Q: The target is ribosomal RNA large subunit methyltransferase H from Alphaproteobacteria.

Target: MRLHIIAVGKGRTSPEATLTSAWLARLPAGGELSEIDSKLPAGTARCDDEAARILKHVPSDAALVAFDPKGRDCSSEELANLLSLWQDEGRSRACFAIGGADGHGAAVLARADKTLSFGRAIWPHMLFRAMVAEQLYRATAILSGHPYHRPS

Starting minibinder: SDVDLSEDGIEDLDSAAVVAQAQEVAAALLAAIGRQDGVGTFLRFLLELFMEVLKKSDDLEKKRETLRKMKRVLIAANARVAEQEEKRRRQ

In silico complex, binder last:
């Protein structure tokens, strides 16, 4: 099953962007990053445009996770279990949506199979992309029994 | 708190002062990180990458921006630790 991060905002060259690419490249089926850049001014119309553009990357048979600070707190083991479940259901891919400054539009939240968080803390946006990419790699390591999950 | 988490005055720091503050922030972040928390492991990798930028970059403004990022990360990490401590106290 392919894993696909769909993030609002154009990334610049940075250490965080390098980490994101490196973690995605290590995923067993390969990972993909798509960036969404709405030209609308901040507000509800931009959120709705961002949501529509995110959903264009999400096939009807894909699983969709929306990352939101108000979502369910998720452990690495829980994320691994979700990936295993969706693979067993025959989902073509799992998509992971990261919203912009104003959060996710309603269409993304309505389509999402899960709305998750890594706690209530507000993480810098480019760091959060790298965090999601690392957590996806960690989840695949859990499923394969790779020692990465238990570093010494 | 022993560590200044404000971004005020970073624009005035020279390279040695940036590195000194970054080392203090790094020590505070390591003290906040749990060994086997998936987020904590990610933060250790990120910290190593930030410290590498501080050691190798010739660009003072890039060093200052790295310090700003490290302070923002520590704020988020402290909030997560407080949230986890609150959960444990309820049990």
């Amino acid at each position: 099953m392919r894993l696909h991060i769909i993030a609002v905002g154009k990334g610049r060259t940075s250490p965080e962007a390098t980490l994101t690419s490196a973690w995605l490249a290590r995923l067993p089926a390969g990972g993909e990053l798509s960036e969404i850049d709405s030209k609308l001014p901040a507000g509800t119309a931009r959120c709705d445009d961002e949501a529509a553009r995110i959903l264009k990357h999400v096939p009807s048979d894909a699983a969709l996770v929306a990352f939101d600070p108000k979502g369910r707190d998720c452990s690495s083991e829980e994320l691994a279990n979700l990936l295993s479940l969706w693979q067993d259901e025959g989902r073509s891919r799992a998509c992971f949506a990261i919203g912009g400054a104003d959060g996710h539009g309603a269409a993304v939240l309505a389509r999402a199979d899960k709305t998750l968080s890594f706690g209530r803390a507000i993480w810098p946006h480019m760091l959060f992309r790298a965090m999601v990419a690392e957590q996806l790699y960690r989840a695949t390591a859990i499923l394969s029994g790779h020692p990465y999950h238990r570093p010494s | 708190s022993d560590v200044d988490l404000s971004e005020d005055g970073i624009e005035d720091l020279d390279s040695a002062a940036v590195v000194a503050q970054a080392q203090e922030v790094a020590a505070a972040l390591l003290a906040a990180i749990g060994r086997q928390d998936g987020v904590g492991t990610f933060l250790r990798f990120l910290l190593e990458l930030f410290m590498e930028v501080l050691k190798k970059s010739d660009d003072l403004e890039k060093k200052r921006e790295t310090l700003r990022k490290m302070k923002r990360v520590l704020i988020a990490a402290n909030a997560r630790v407080a949230e986890q401590e609150e959960k444990r106290r309820r049990q």

All structures and outcomes here are predicted, not measured.

What does A79Q do? The binder's A79, in helix 3, only grazes target A121.

A: The mutant ranks about level, so the start remains the working design. Glutamine rests against target A121 and hydrogen-bonds to the I122 backbone, to no evident benefit.

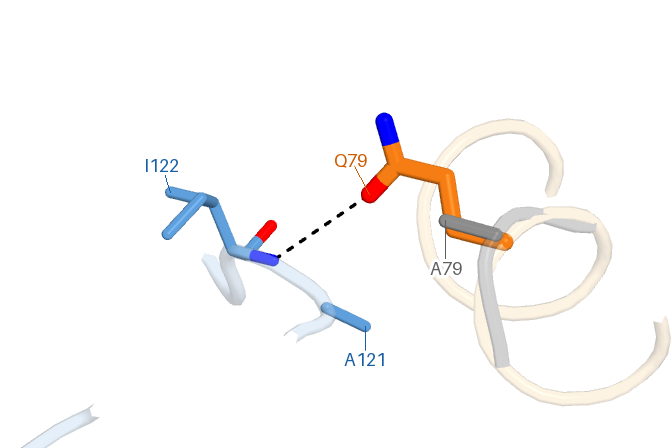
A79Q beside target A121 and I122, with the old side chain gray, the new one orange and target residues blue. In every panel, a dashed line is a polar contact in that particular model; only those that persist from model to model count as bonds in the text.

Q: And L46V/K69T/E83A/E86F? In helix 2, L46 touches target L127. In helix 3, K69 and E83 form salt bridges with target E16 and R120, while E86 has no steady partner.

A: It scores below the working design. No reliable pose emerges, so the cause is unclear.

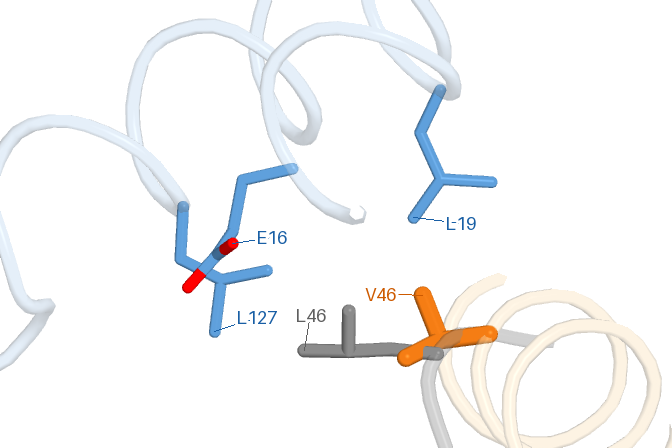
L46V with target E16, L19 and L127.

Q: What about F45Y, where the helix 2 ring lies against target W23 and Y148?

A: Predicted affinity hardly moves, and F45 stays. Of those target partners, tyrosine keeps only Y148.

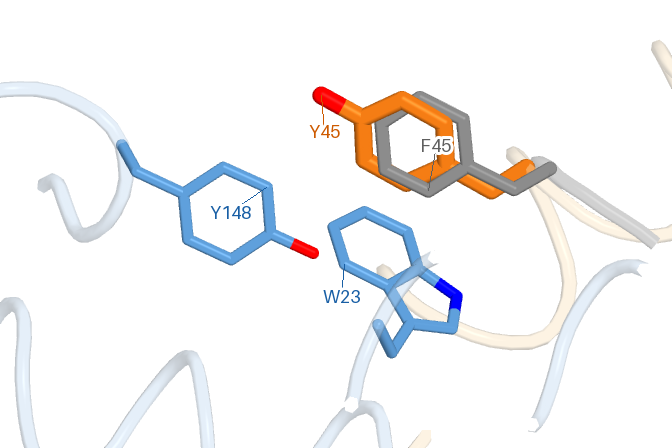
F45Y with target W23 and Y148.

Q: The binder's loop residue V39 touches target W123. How does V39F fare?

A: It ranks far higher and becomes the working design. Phenylalanine trades target W123 for F118, M131 and Q135, probably filling a largely nonpolar patch beyond valine's reach.

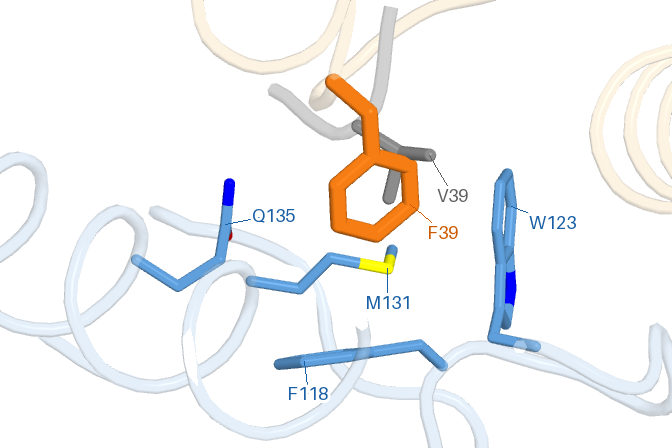
V39F with target F118, W123, M131 and Q135.

Q: Take F50H/V73A/A76Y/E83S. In helix 2, F50 meets target P15 and E16; in helix 3, V73 meets target L127, A76 target W123, and E83 target G119 and R120.

A: That is a large predicted loss, with no dependable pose. Reduced nonpolar packing or crowding at binder position 76 could contribute, but the replacements cannot be separated.

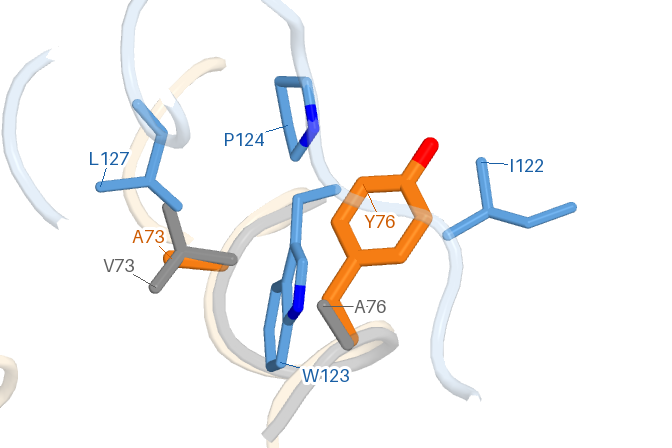
A76Y and V73A with target W123, P124 and L127.

Q: And G38V/F39I/F42I/E86W? The loop's G38 makes a backbone hydrogen bond to target Q135, F39 sits in its new patch, and E86 is free. In helix 2, F42 contacts target L127, A130, M131 and E134.

A: The mutant scores far below the working design. The hydrogen bond disappears, and I39 loses target F118 and Q135, while I42 reaches target L19 and W23. The disturbed loop is a plausible cause, though not an isolated one.

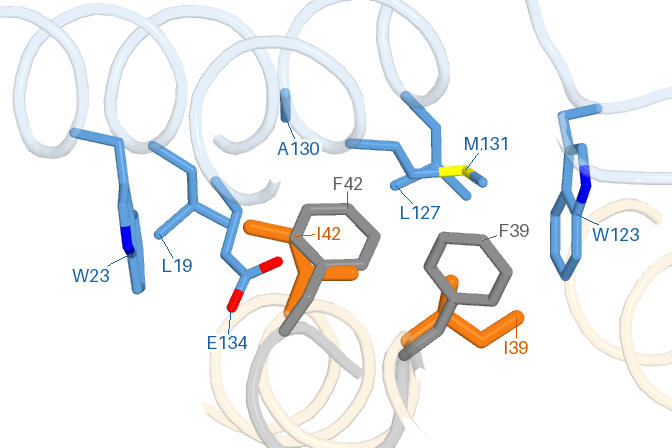
F42I and F39I with target L19, W23, W123 and M131.

Q: What of F42I/R80F? F42 sits as before, and R80, in helix 3, forms a salt bridge with target D73 and a hydrogen bond to the target's F118 backbone.

A: A large predicted gain makes this the working design. I42 contacts target L19, W23, A130 and E134, and F80 lies against target W123. Binder T41 also gains target W23. Better nonpolar packing along both helices may explain it, but neither replacement earns the credit alone.

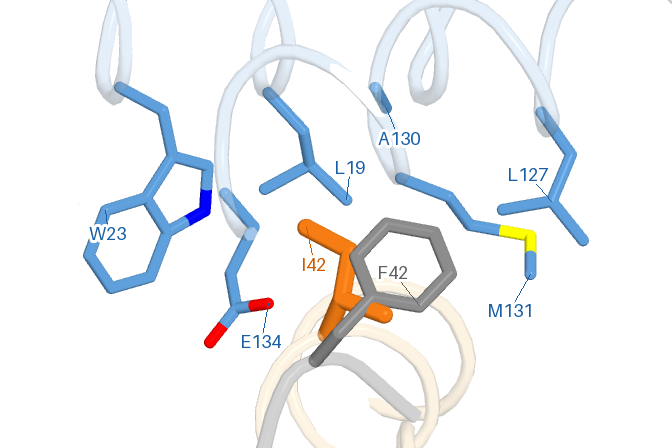
F42I with target L19, W23, A130 and E134.

Q: Suppose those two residues, on target W23 and W123 among others, change again, as I42N/F80W?

A: Binding becomes much less likely, by the model. W80 still touches target W123, while N42 hydrogen-bonds to target W23 but loses L19. Burying a polar amide there may cost more than the bond repays.

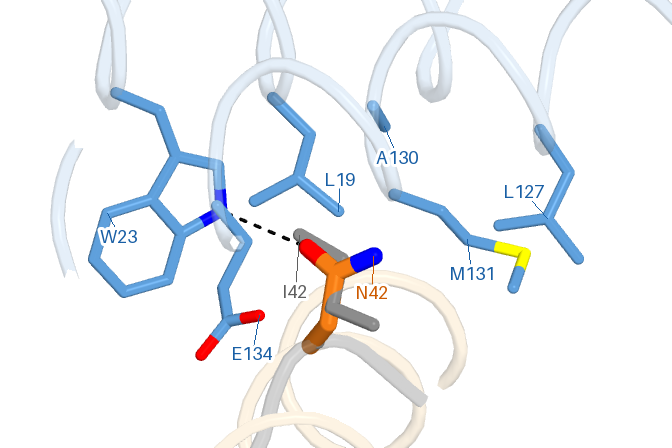
I42N with target L19, W23, A130 and E134.

Q: How about D37R/F45Q/F50Y/A77L? The loop's D37 has no steady partner. F45 touches target L19 and W23, F50 target P15 and E16, and A77, in helix 3, target W123.

A: It ranks higher, and all four carry forward. Those contacts persist, while Q45 adds a hydrogen bond to target W23 and Y50 one to target E16. R37 stays free. Adding polar bonds while retaining packing may help, as may the larger leucine.

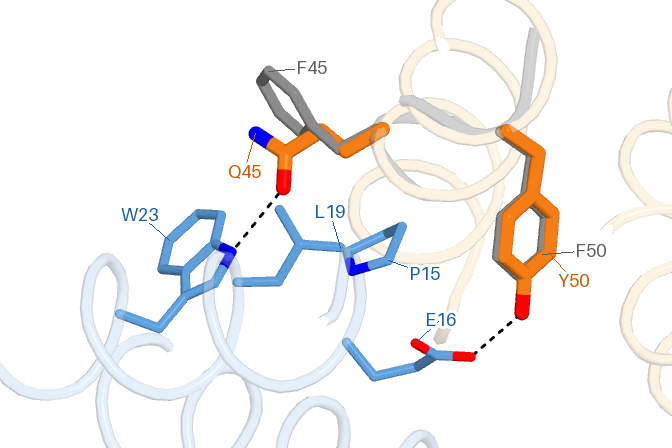
F45Q and F50Y with target P15, E16, L19 and W23.

Q: And A76W/L77M/E83T/K87E, all in helix 3? A76 and L77 touch target W123, E83 meets target G119 and R120, and K87 pairs with target D73.

A: Predicted affinity is far lower. The binder shifts: W76 meets target P124, M77 loses contact, and E87 pairs with target R120. The bond from G38 to target Q135 also goes. Tryptophan may be too bulky for the original fit, though the other replacements could share the blame.

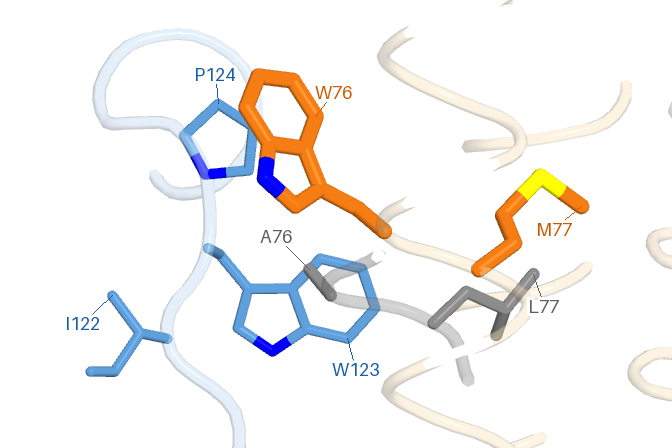
A76W and L77M with target I122, W123 and P124.

Q: What happens with L49W/V53A in helix 2? L49 rests on target P15 and L19, and V53 brushes that same proline.

A: It ranks far lower. W49 keeps only target P15, A53 makes no steady contact, and binder Y50 stops packing against target P15 and E16. The large ring probably unsettles this end of the helix.

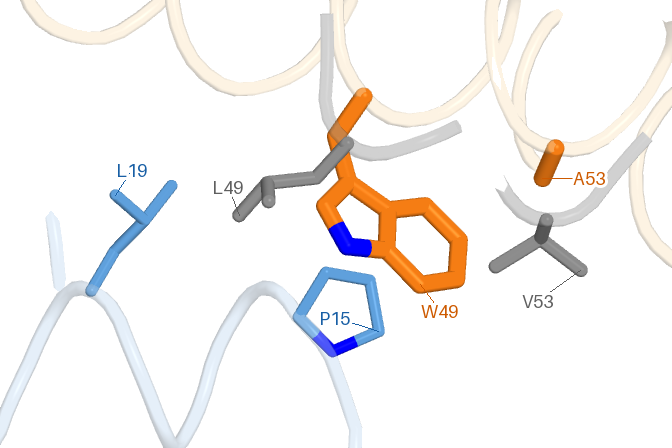
L49W and V53A with target P15 and L19.

Q: Consider Q36A/R37E/K69S/R72D. The two loop residues lack steady partners, K69 pairs with target E16, and R72, in helix 3, skims target P124.

A: The predicted loss is large. E37 forms salt bridges with target R138 and R150, but S69 loses the one with target E16, and binder G38 and F39 let go of target Q135. The new charge may pull the loop out of place.

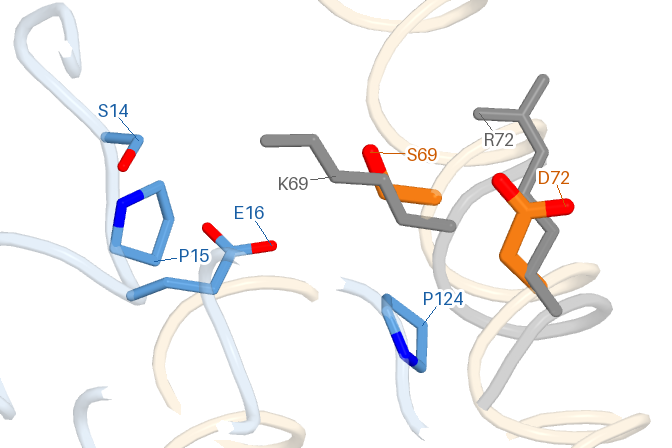
K69S and R72D with target E16 and P124.

Q: Does T41M matter? In helix 2, T41 leans on target W23.

A: The ranking is essentially unchanged, and T41 stays. Methionine also reaches target Y148, apparently adding little.

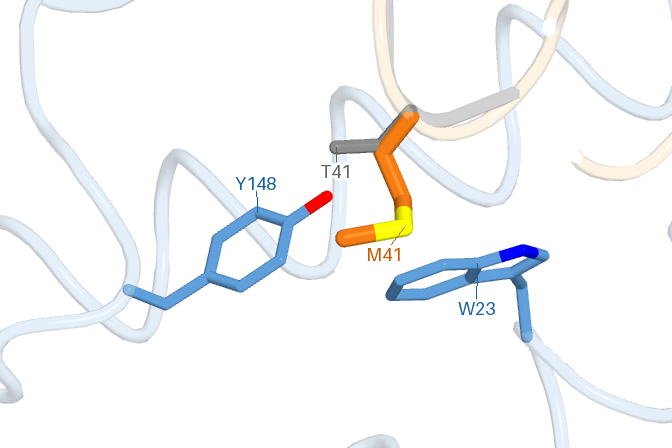
T41M with target W23 and Y148.

Q: And I42A/L49I? I42 contacts target L19, W23, A130 and E134, and L49 target P15 and L19.

A: By the model, this mutant is far less likely to bind. A42 retains only target E134, whereas I49 keeps both partners. That points to lost packing at binder position 42, without proving it.

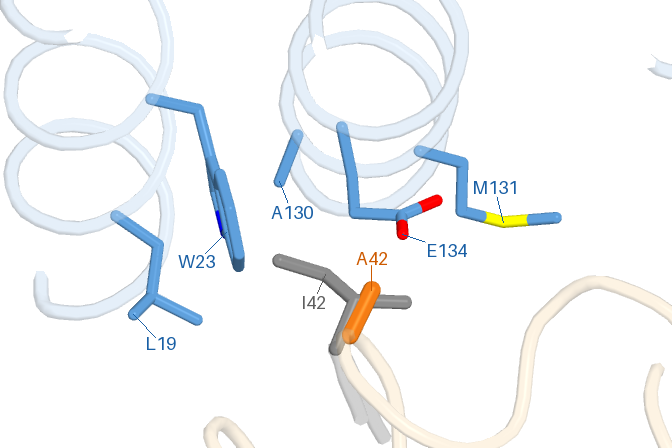
I42A with target L19, W23, A130 and E134.

Q: F80 now lies against target A121 and W123. What does F80Y do?

A: It scores about the same, so F80 stays. Tyrosine keeps both contacts, suggesting that the hydroxyl makes little difference.

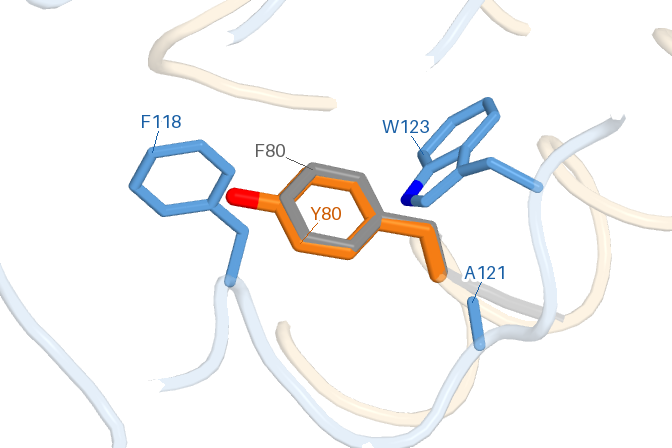
F80Y with target F118, A121 and W123.

Q: How does I42Y/Q45Y/E83Q/K87H fare? I42 and Q45 share target L19 and W23, E83 meets target G119 and R120, and K87 pairs with target D73.

A: It falls far below the working design, and no trustworthy pose is available to explain why. Tyrosine was tolerated earlier at binder position 45, so crowding at 42 or the lost charges are likelier suspects.

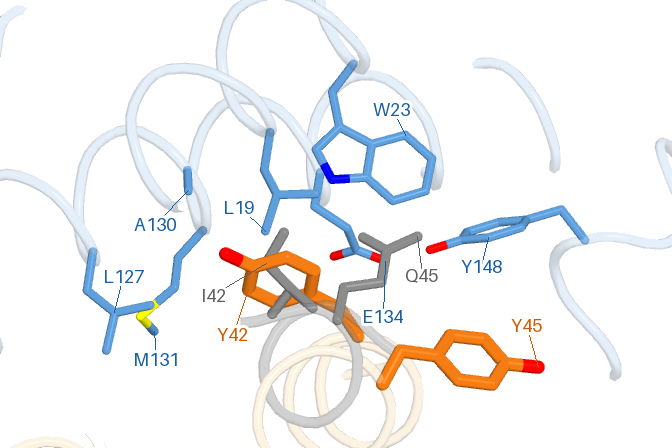
I42Y and Q45Y with target L19, W23, E134 and Y148.

Q: What about L30Q/K69S? L30, in helix 1, has no steady target contact, and K69 forms its salt bridge with target E16.

A: Predicted affinity holds about steady, and the working design stands. Q30 stays free and S69 only grazes target E16. The bridge seems dispensable, so K69S alone probably does not explain the loss with Q36A/R37E/K69S/R72D.

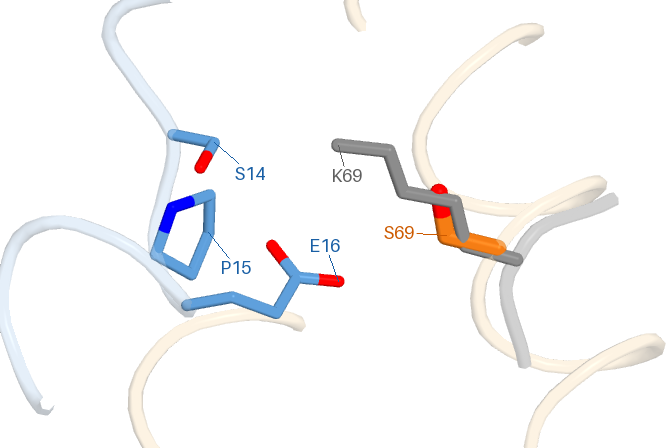
K69S with target S14, P15 and E16.

Q: Which design comes out best overall?

A: The one carrying D37R/V39F/F42I/F45Q/F50Y/A77L/R80F, which ranks far above the start and has a confidently predicted interface.

Its sequence: SDVDLSEDGIEDLDSAAVVAQAQEVAAALLAAIGRQRGFGTILRQLLELYMEVLKKSDDLEKKRETLRKMKRVLIALNAFVAEQEEKRRRQ

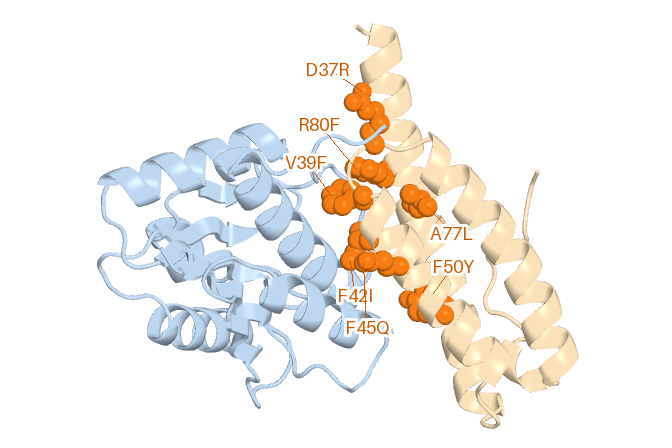
The final complex, with the target pale blue, the binder pale orange and side chains that differ from the start as orange spheres.

Q: What does this target want from a binder?

A: In the binder's loop, the predictions favor phenylalanine at 39 against target F118, M131 and Q135, the only gain traced to a single replacement. Beside it they favor glycine at 38, whose backbone bonds to target Q135.

In helix 2, they favor medium-sized nonpolar side chains at 42, 46 and 49, covering target P15, L19, W23 and L127. Binder Q45 and Y50 add hydrogen bonds to target W23 and E16. In helix 3, a small residue at 76, leucine at 77 and an aromatic ring at 80 gather around target W123. Binder E83 and K87 meet target R120 and D73, though their separate value is unknown.

The predictions disfavor mutants with a tiny or polar residue at binder position 42, bulky rings at 49 or 76, or a loop drawn away from target Q135, although each warning rests on combined replacements. Extra contacts from binder positions 41 and 79 bring no clear predicted gain.